# A minibinder against the tryptophan face of a DUF2383 protein

A tryptophan, the only one in the target sequence, marked the site on this DUF2383 domain-containing protein. It sat on a helical surface among alanines, valines and methionines, with an acidic stretch nearby.

Target: MSLETKTNLDESTVSGIQKLIRYNIDSANGFREAAEDIETDSIASLFRDLAVERKDLAAELQTHVQFNGENPVDSGSAMAAVHRAWINVRGMLNGGAAHPILCEAEKGEDYIKAAYEDVLKDTAGSAMNDVLTQQYAKVKAGHDRVRDLRDTVKAS

Starting design, a helical minibinder of 65 residues: MSPKKRREKEELELVYREFMKIYNILKRYLRKKVRNGEKLTEKERELWRKLEARKEELERKRRAQ

Predicted structure:
């Protein structure tokens, strides 16, 4: 077993962190764009707050990658950009209706939540476990908030 | 071509194909509005500009492959 510290992380830990950086950048971009499309102001405000949170999570992880002498991921994935284009078009066609936008947001947040779960399993015992566990709690809380709003809007 | 470059090329083609489906949906919608005598809203014009810019970016990347 290698002796891992936060400034000398295993390659697999850095790889997992780089993946989470990309997911957080994608999530931040997704929430920011959804906030512009959705007509319900209270939900737009939540989306802006979640976008900031995801950007901050990415920045924290980028710092740890830099501490390890690696070049951190600094942009989202190309496929996530396609998904954002779909959200924008669907929002326009539906007049900015909240439920379809919340459905798409919840799907995206399922991916990031599952990614944290996978990385935590793959890096059990890592020097980064405290950081990743704290971030996972925030990601799960955001996911659950979006899901609950989706269900509330559906009921109305 | 390296395995990494091959995967990047395959990913770019998938992204382009999926993006063009969305682009064509918006194009058909906007064309129908214009044909019906409707003016495009500022939001519609901005979204169209965004998708045009992304299309050009993807096409530029495809040419560099």
């Amino acid at each position: 077993m290698s002796l891992e510290t936060k400034t000398n992380l295993d390659e697999s830990t850095v790889s997992g962190i780089q993946k989470l950086i990309r997911y957080n950048i994608d999530s931040a971009n997704g929430f920011r764009e959804a906030a512009e499309d959705i007509e319900t102001d209270s939900i737009a405000s939540l989306f802006r707050d979640l976008a900031v949170e995801r950007k901050d999570l990415a920045a924290e992880l980028q710092t740890h990658v830099q501490f390890n002498g690696e070049n951190p991921v600094d942009s989202g994935s190309a496929m996530a950009a396609v998904h954002r284009a779909w959200i924008n078009v669907r929002g326009m066609l539906n007049g900015g209706a909240a439920h379809p936008i919340l459905c798409e947001a919840e799907k995206g947040e399922d991916y990031i939540k599952a990614a944290y779960e996978d990385v935590l399993k793959d890096t059990a015992g890592s020097a980064m476990n405290d950081v990743l566990t704290q971030q996972y709690a925030k990601v799960k809380a955001g996911h659950d908030r979006v899901r609950d709003l989706r269900d509330t809007v559906k009921a109305s | 071509m390296s395995p990494k470059k091959r995967r990047e090329k395959e990913e770019l083609e998938l992204v382009y194909r999926e993006f063009m489906k969305i682009y064509n949906i918006l194009k058909r919608y906007l064309r129908k509005k214009v044909r019906n005598g409707e003016k495009l809203t500022e939001k519609e014009r901005e979204l169209w500009r965004k998708l045009e810019a992304r299309k050009e970016e993807l096409e530029r990347k495809r040419r560099a492959q």

Every structure was modeled, and every binding outcome is a prediction drawn from those models rather than a measurement. Each mutant was made from the working design, the best up to that point. The starting design could not be placed reliably on the target.

## The two binder helices

K43->N shortened a lysine in the binder's second helix that had no assignable partners. Predicted affinity decreased, and the mutation was dropped. The mutant's placement was also uncertain, so contacts offered no explanation.

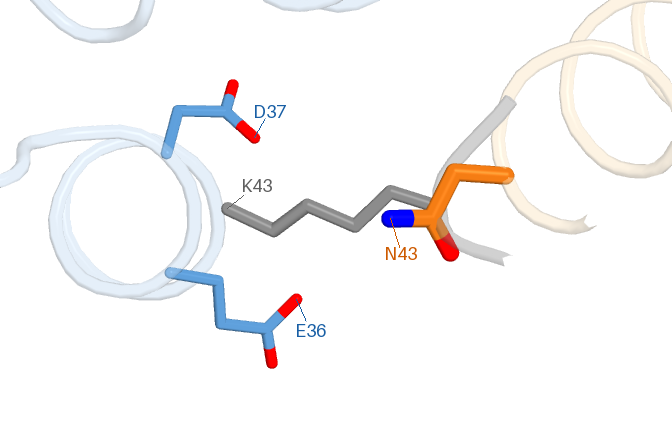
K43->N near target E36 and D37, with the old side chain in gray, the new one in orange and target residues in blue. The close-ups each come from a single predicted structure, whose polar contacts are dashed; a bond that most other predictions lack is treated as absent in the text.

I22->M + Y29->F changed two first-helix residues whose contacts were likewise unknown. This mutant ranked lower and was set aside. It found no dependable pose, and the effect of the flexible methionine could not be separated from that of the missing hydroxyl.

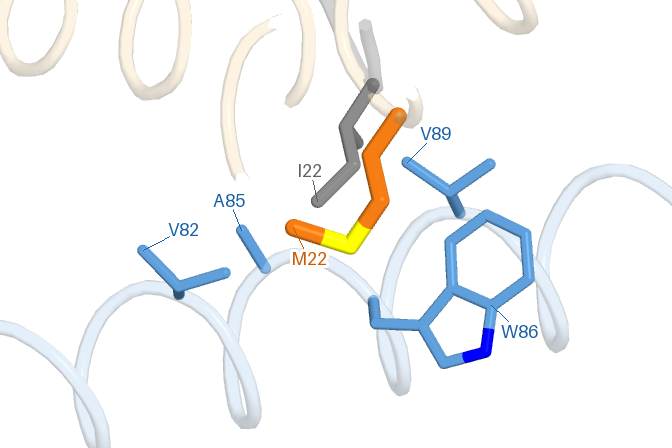
I22->M with target V82, A85, W86 and V89.

L51->Y put an aromatic ring on the second helix, replacing a leucine with no defined contacts. Predicted affinity was essentially unchanged, so leucine stayed. The tyrosine did lie against target A85 and V89, with hydrogen bonds to N88 and the A85 backbone. Perhaps those bonds only repaid the cost of stripping water from its hydroxyl.

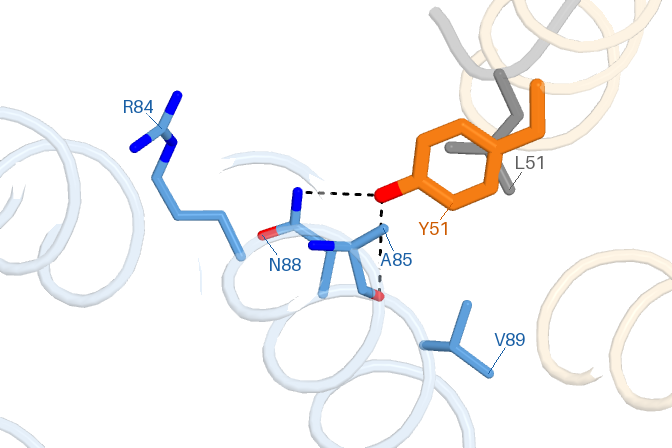
L51->Y beside target R84, A85, N88 and V89.

I22->V + E44->M trimmed one side chain and removed a charge from another, neither with established partners. The pair was predicted to strengthen binding and became the working design. Binder V22 now rested on target A85, W86 and V89, and binder M44 on target M92. Both plausibly suited this nonpolar surface, though neither was tested alone.

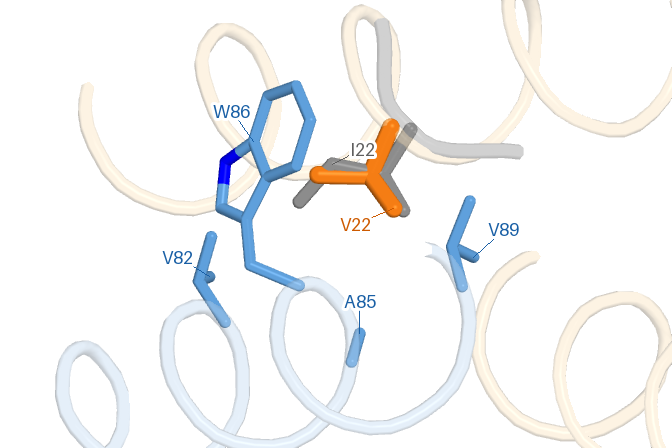
I22->V facing target V82, A85, W86 and V89.

## Around target V89, M92 and L93

L26->V shortened a first-helix leucine that touched target V89. Predicted affinity decreased sharply, and leucine was retained. The complex was no longer well defined; valine has less reach and favors helices less, and either could have mattered.

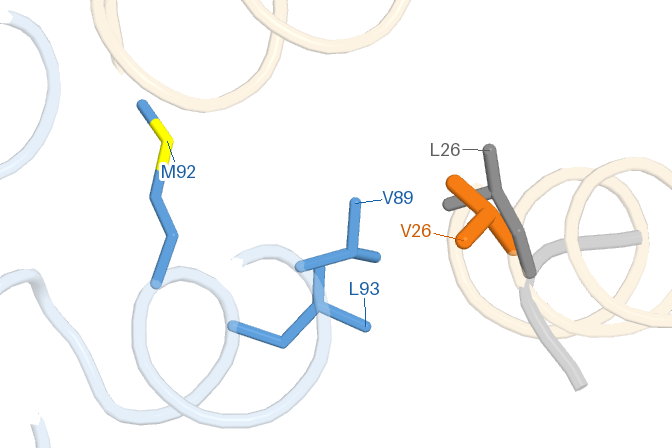
L26->V with target V89, M92 and L93.

Y29->V + M44->D replaced a ring lying on target M92 and L93 and a methionine that also met M92. The mutant ranked far lower and was discarded. No reliable pose remained. A small valine and a charged aspartate probably covered these greasy side chains poorly, although their shares of the loss were unknown.

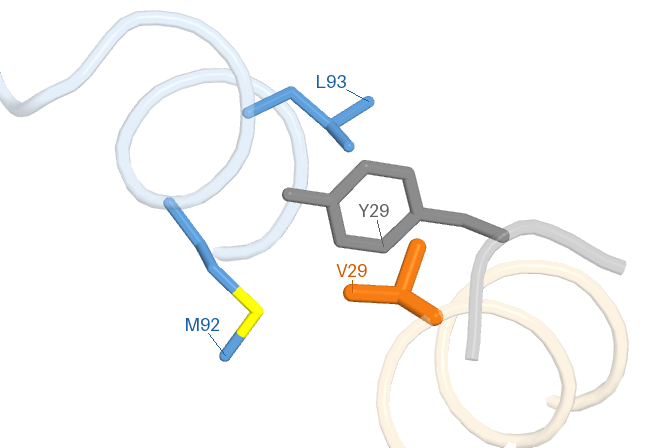
Y29->V beside target M92 and L93.

K43->L exchanged a lysine that only grazed target M92. Predicted affinity was much lower, so lysine stayed. The binder again lost its defined placement, which so faint a contact hardly explained. Since asparagine had also fared worse here, lysine's charge or length may have been useful.

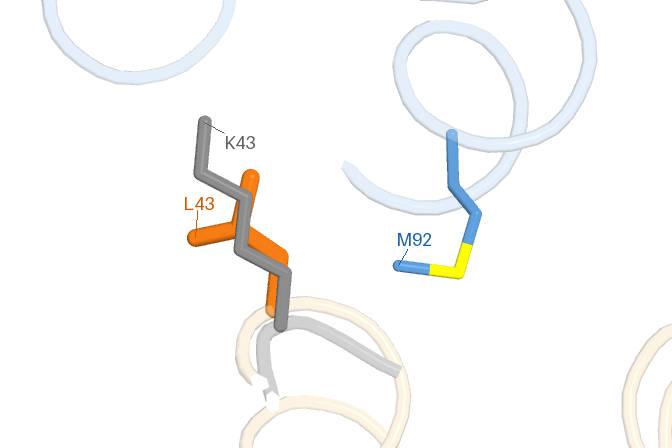
K43->L near target M92, with the mutant laid onto the earlier design's pose.

## The surface from target A78 to V89

V22->P + L51->F altered the valine on target A85, W86 and V89 and a leucine that just brushed A85 and V89. Predicted affinity increased greatly, and both mutations were carried forward. Proline kept the valine's partners, while phenylalanine settled against target A85, N88 and V89.

Elsewhere, binder E18, F19 and K21 gained contacts with target V82, A85 and W86, respectively, as binder L26 and L47 left V89. The ring may have filled a gap, and proline, which often bends a helix, may have reseated the first one.

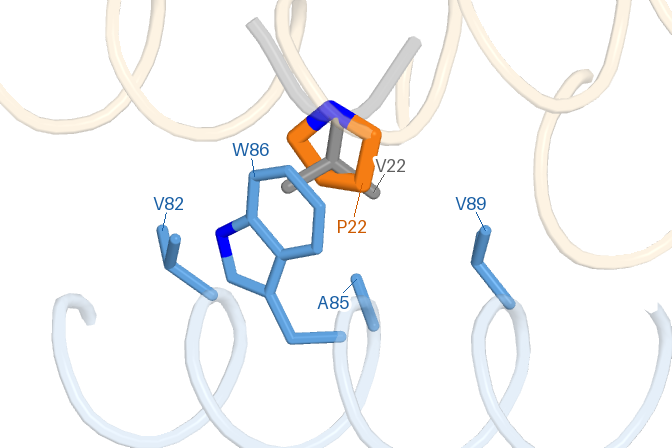
V22->P with target V82, A85, W86 and V89.

V15->S + I25->N made two first-helix positions polar. The valine had covered target A78 and M79, and the isoleucine W86 and V89. The change was predicted to weaken binding severely and was not kept. The pose became uncertain, consistent with lost hydrophobic packing at one or both positions.

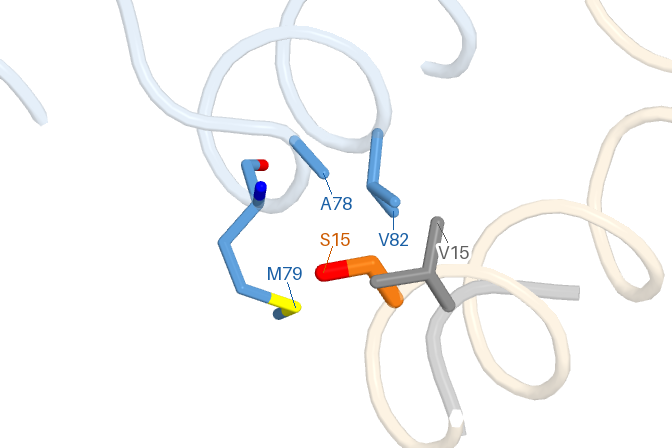
V15->S near target A78, M79 and V82.

## The acidic edge and the adjoining nonpolar face

K50->R + F51->Y changed neighbors on the second helix: a lysine salt-bridged to target E33, and the ring on A85, N88 and V89. The mutant ranked far lower, leaving the working design in place.

Arginine preserved the salt bridge, tyrosine touched A85 and V89 and hydrogen-bonded to the A85 backbone, and binder K43 reached the backbone of target E36. The ring no longer packed against N88, however. Accommodating its hydroxyl may have been costly, but this pair alone could not establish that.

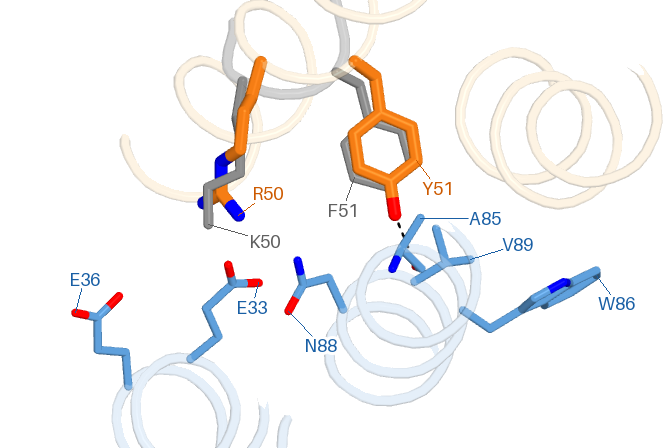
K50->R + F51->Y among target E33, E36, A85, W86, N88 and V89.

E46->K reversed a charge at a second-helix position with no persistent target contact. Predicted affinity stayed about level, and the mutation was not adopted. Lysine found no lasting partner either, as might be expected of a side chain facing solvent.

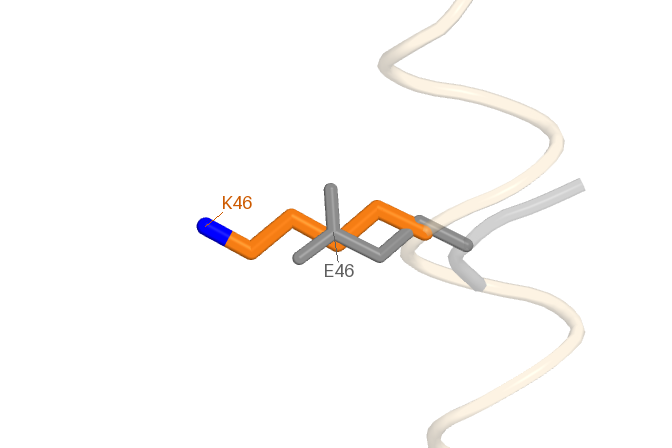
E46->K, with no target residue close enough to be drawn.

P22->V restored valine where proline met target A85, W86 and V89, this time with binder F51 present. Predicted affinity decreased steeply, so proline remained. Valine touched the same residues, but binder K21 lost target W86 and binder F51 lost target N88. Proline therefore mattered in its own right, probably through the way it positioned other side chains.

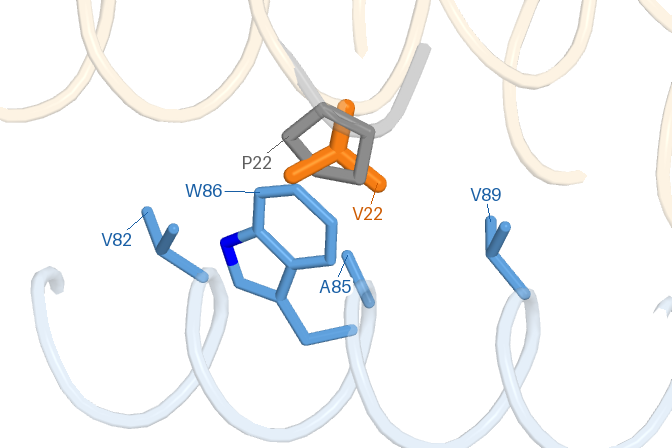
P22->V facing target V82, A85, W86 and V89.

K50->R, now alone, replaced the lysine paired with target E33. Predicted affinity was higher, and arginine joined the working design. It lay along E33 and formed salt bridges with target E36 and D37. Binder K43 also gained a hydrogen bond to the backbone of target I38, while binder P22 lost V89.

Arginine's broad guanidinium group seemed well suited to spanning neighboring carboxylates. That pointed to tyrosine, alone or through its effect on arginine, as the liability in the earlier pair.

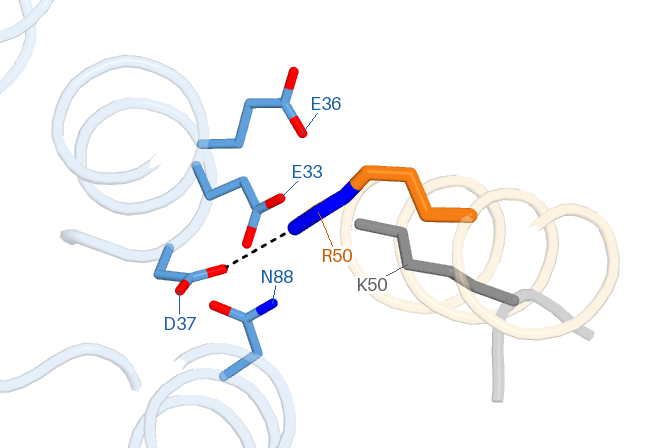
K50->R with target E33, E36, D37 and N88.

L47->F enlarged a second-helix leucine lying against target N88 and M92. This was predicted to weaken binding substantially, and leucine was kept. The ring held both partners and added target D37, while binder L14 gained target M79, and binder P22 and I25 gained V89. Yet binder R50 lost its salt bridge to D37, and binder K43 its bond to the I38 backbone. The extra bulk apparently disturbed polar interactions worth more than the added packing.

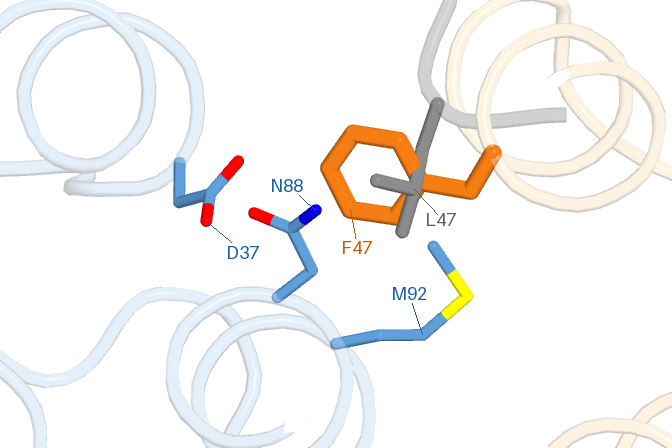
L47->F beside target D37, N88 and M92.

E46->K came up again, now alongside binder R50, with the glutamate still lacking a regular target partner. The mutant ranked higher and became the working design. Lysine made no stable target contact itself, but R50 gained a hydrogen bond to target N88. Positions 46 and 50 lay about a helical turn apart, so removing the glutamate may have freed the arginine. A more positive binder may also have suited the acidic edge.

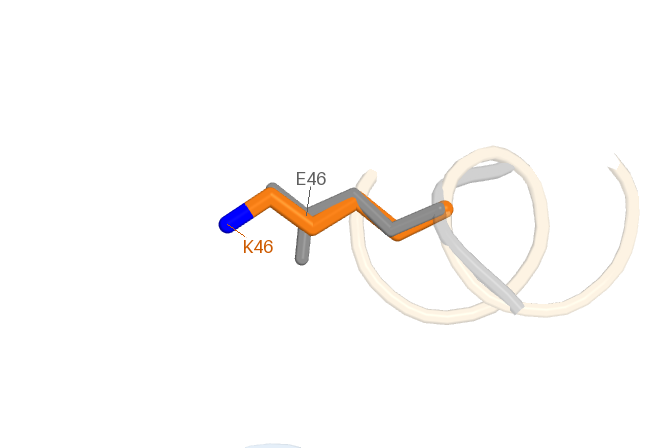
E46->K, with no target residue within drawing distance.

M44->E + R50->E placed acids at the methionine touching target M92 and the arginine engaging E33, E36, D37 and N88. Predicted affinity was far lower, and neither mutation was retained. Binder E44 still touched M92, but E50 had no lasting partner, and F51 slipped off N88. Repulsion between E50 and the target's acids was a likely contributor, though it was not isolated.

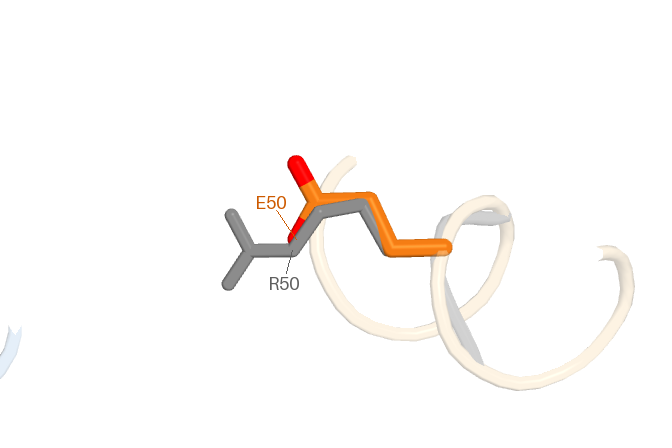
R50->E, with the old binder laid onto the new pose and no target residue near enough to be drawn.

## The whole interface

The best design carried I22->P + E44->M + E46->K + K50->R + L51->F. It ranked far higher than the starting design, and its interface was modeled with confidence.

Final design: MSPKKRREKEELELVYREFMKPYNILKRYLRKKVRNGEKLTEKMRKLWRRFEARKEELERKRRAQ

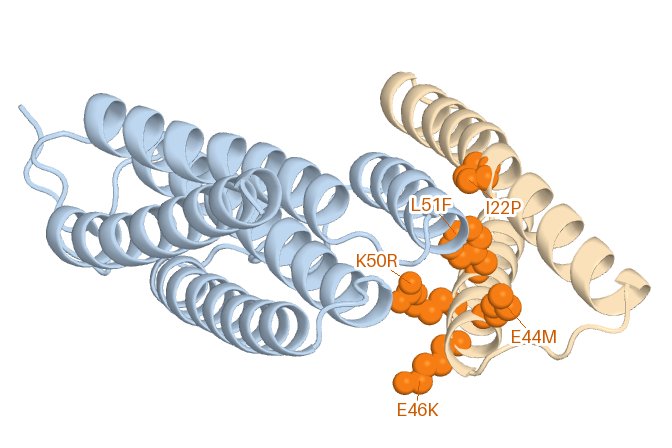
The whole final complex, with the target in pale blue, the binder in pale orange and side chains that differ from the start as orange spheres.

The predictions favored a binder that covered the target's nonpolar face with both helices. On the binder's first helix, that meant V15 against target A78 and M79, F19 against A85, K21 and I25 against W86, and Y29 against M92 and L93. Proline was preferred at binder position 22, over target A85 and W86. On the second helix, the favored set was methionine at 44 against M92, leucine at 47 against N88 and M92, and phenylalanine at 51 against A85, N88 and V89, although M44 and F51 each arrived with another mutation.

Toward the acidic edge, the models favored positive charge: arginine at 50 to bridge target E36 and D37, lysine at 43 to reach the D37 backbone, and lysine at 46 once the arginine was present. They disfavored valine at 26, phenylalanine at 47, and asparagine or leucine at 43. Less certainly, because the mutations came in pairs, they argued against small polar residues at 15 and 25, valine at 29, acids at 44 and 50, and a hydroxyl on the ring at 51.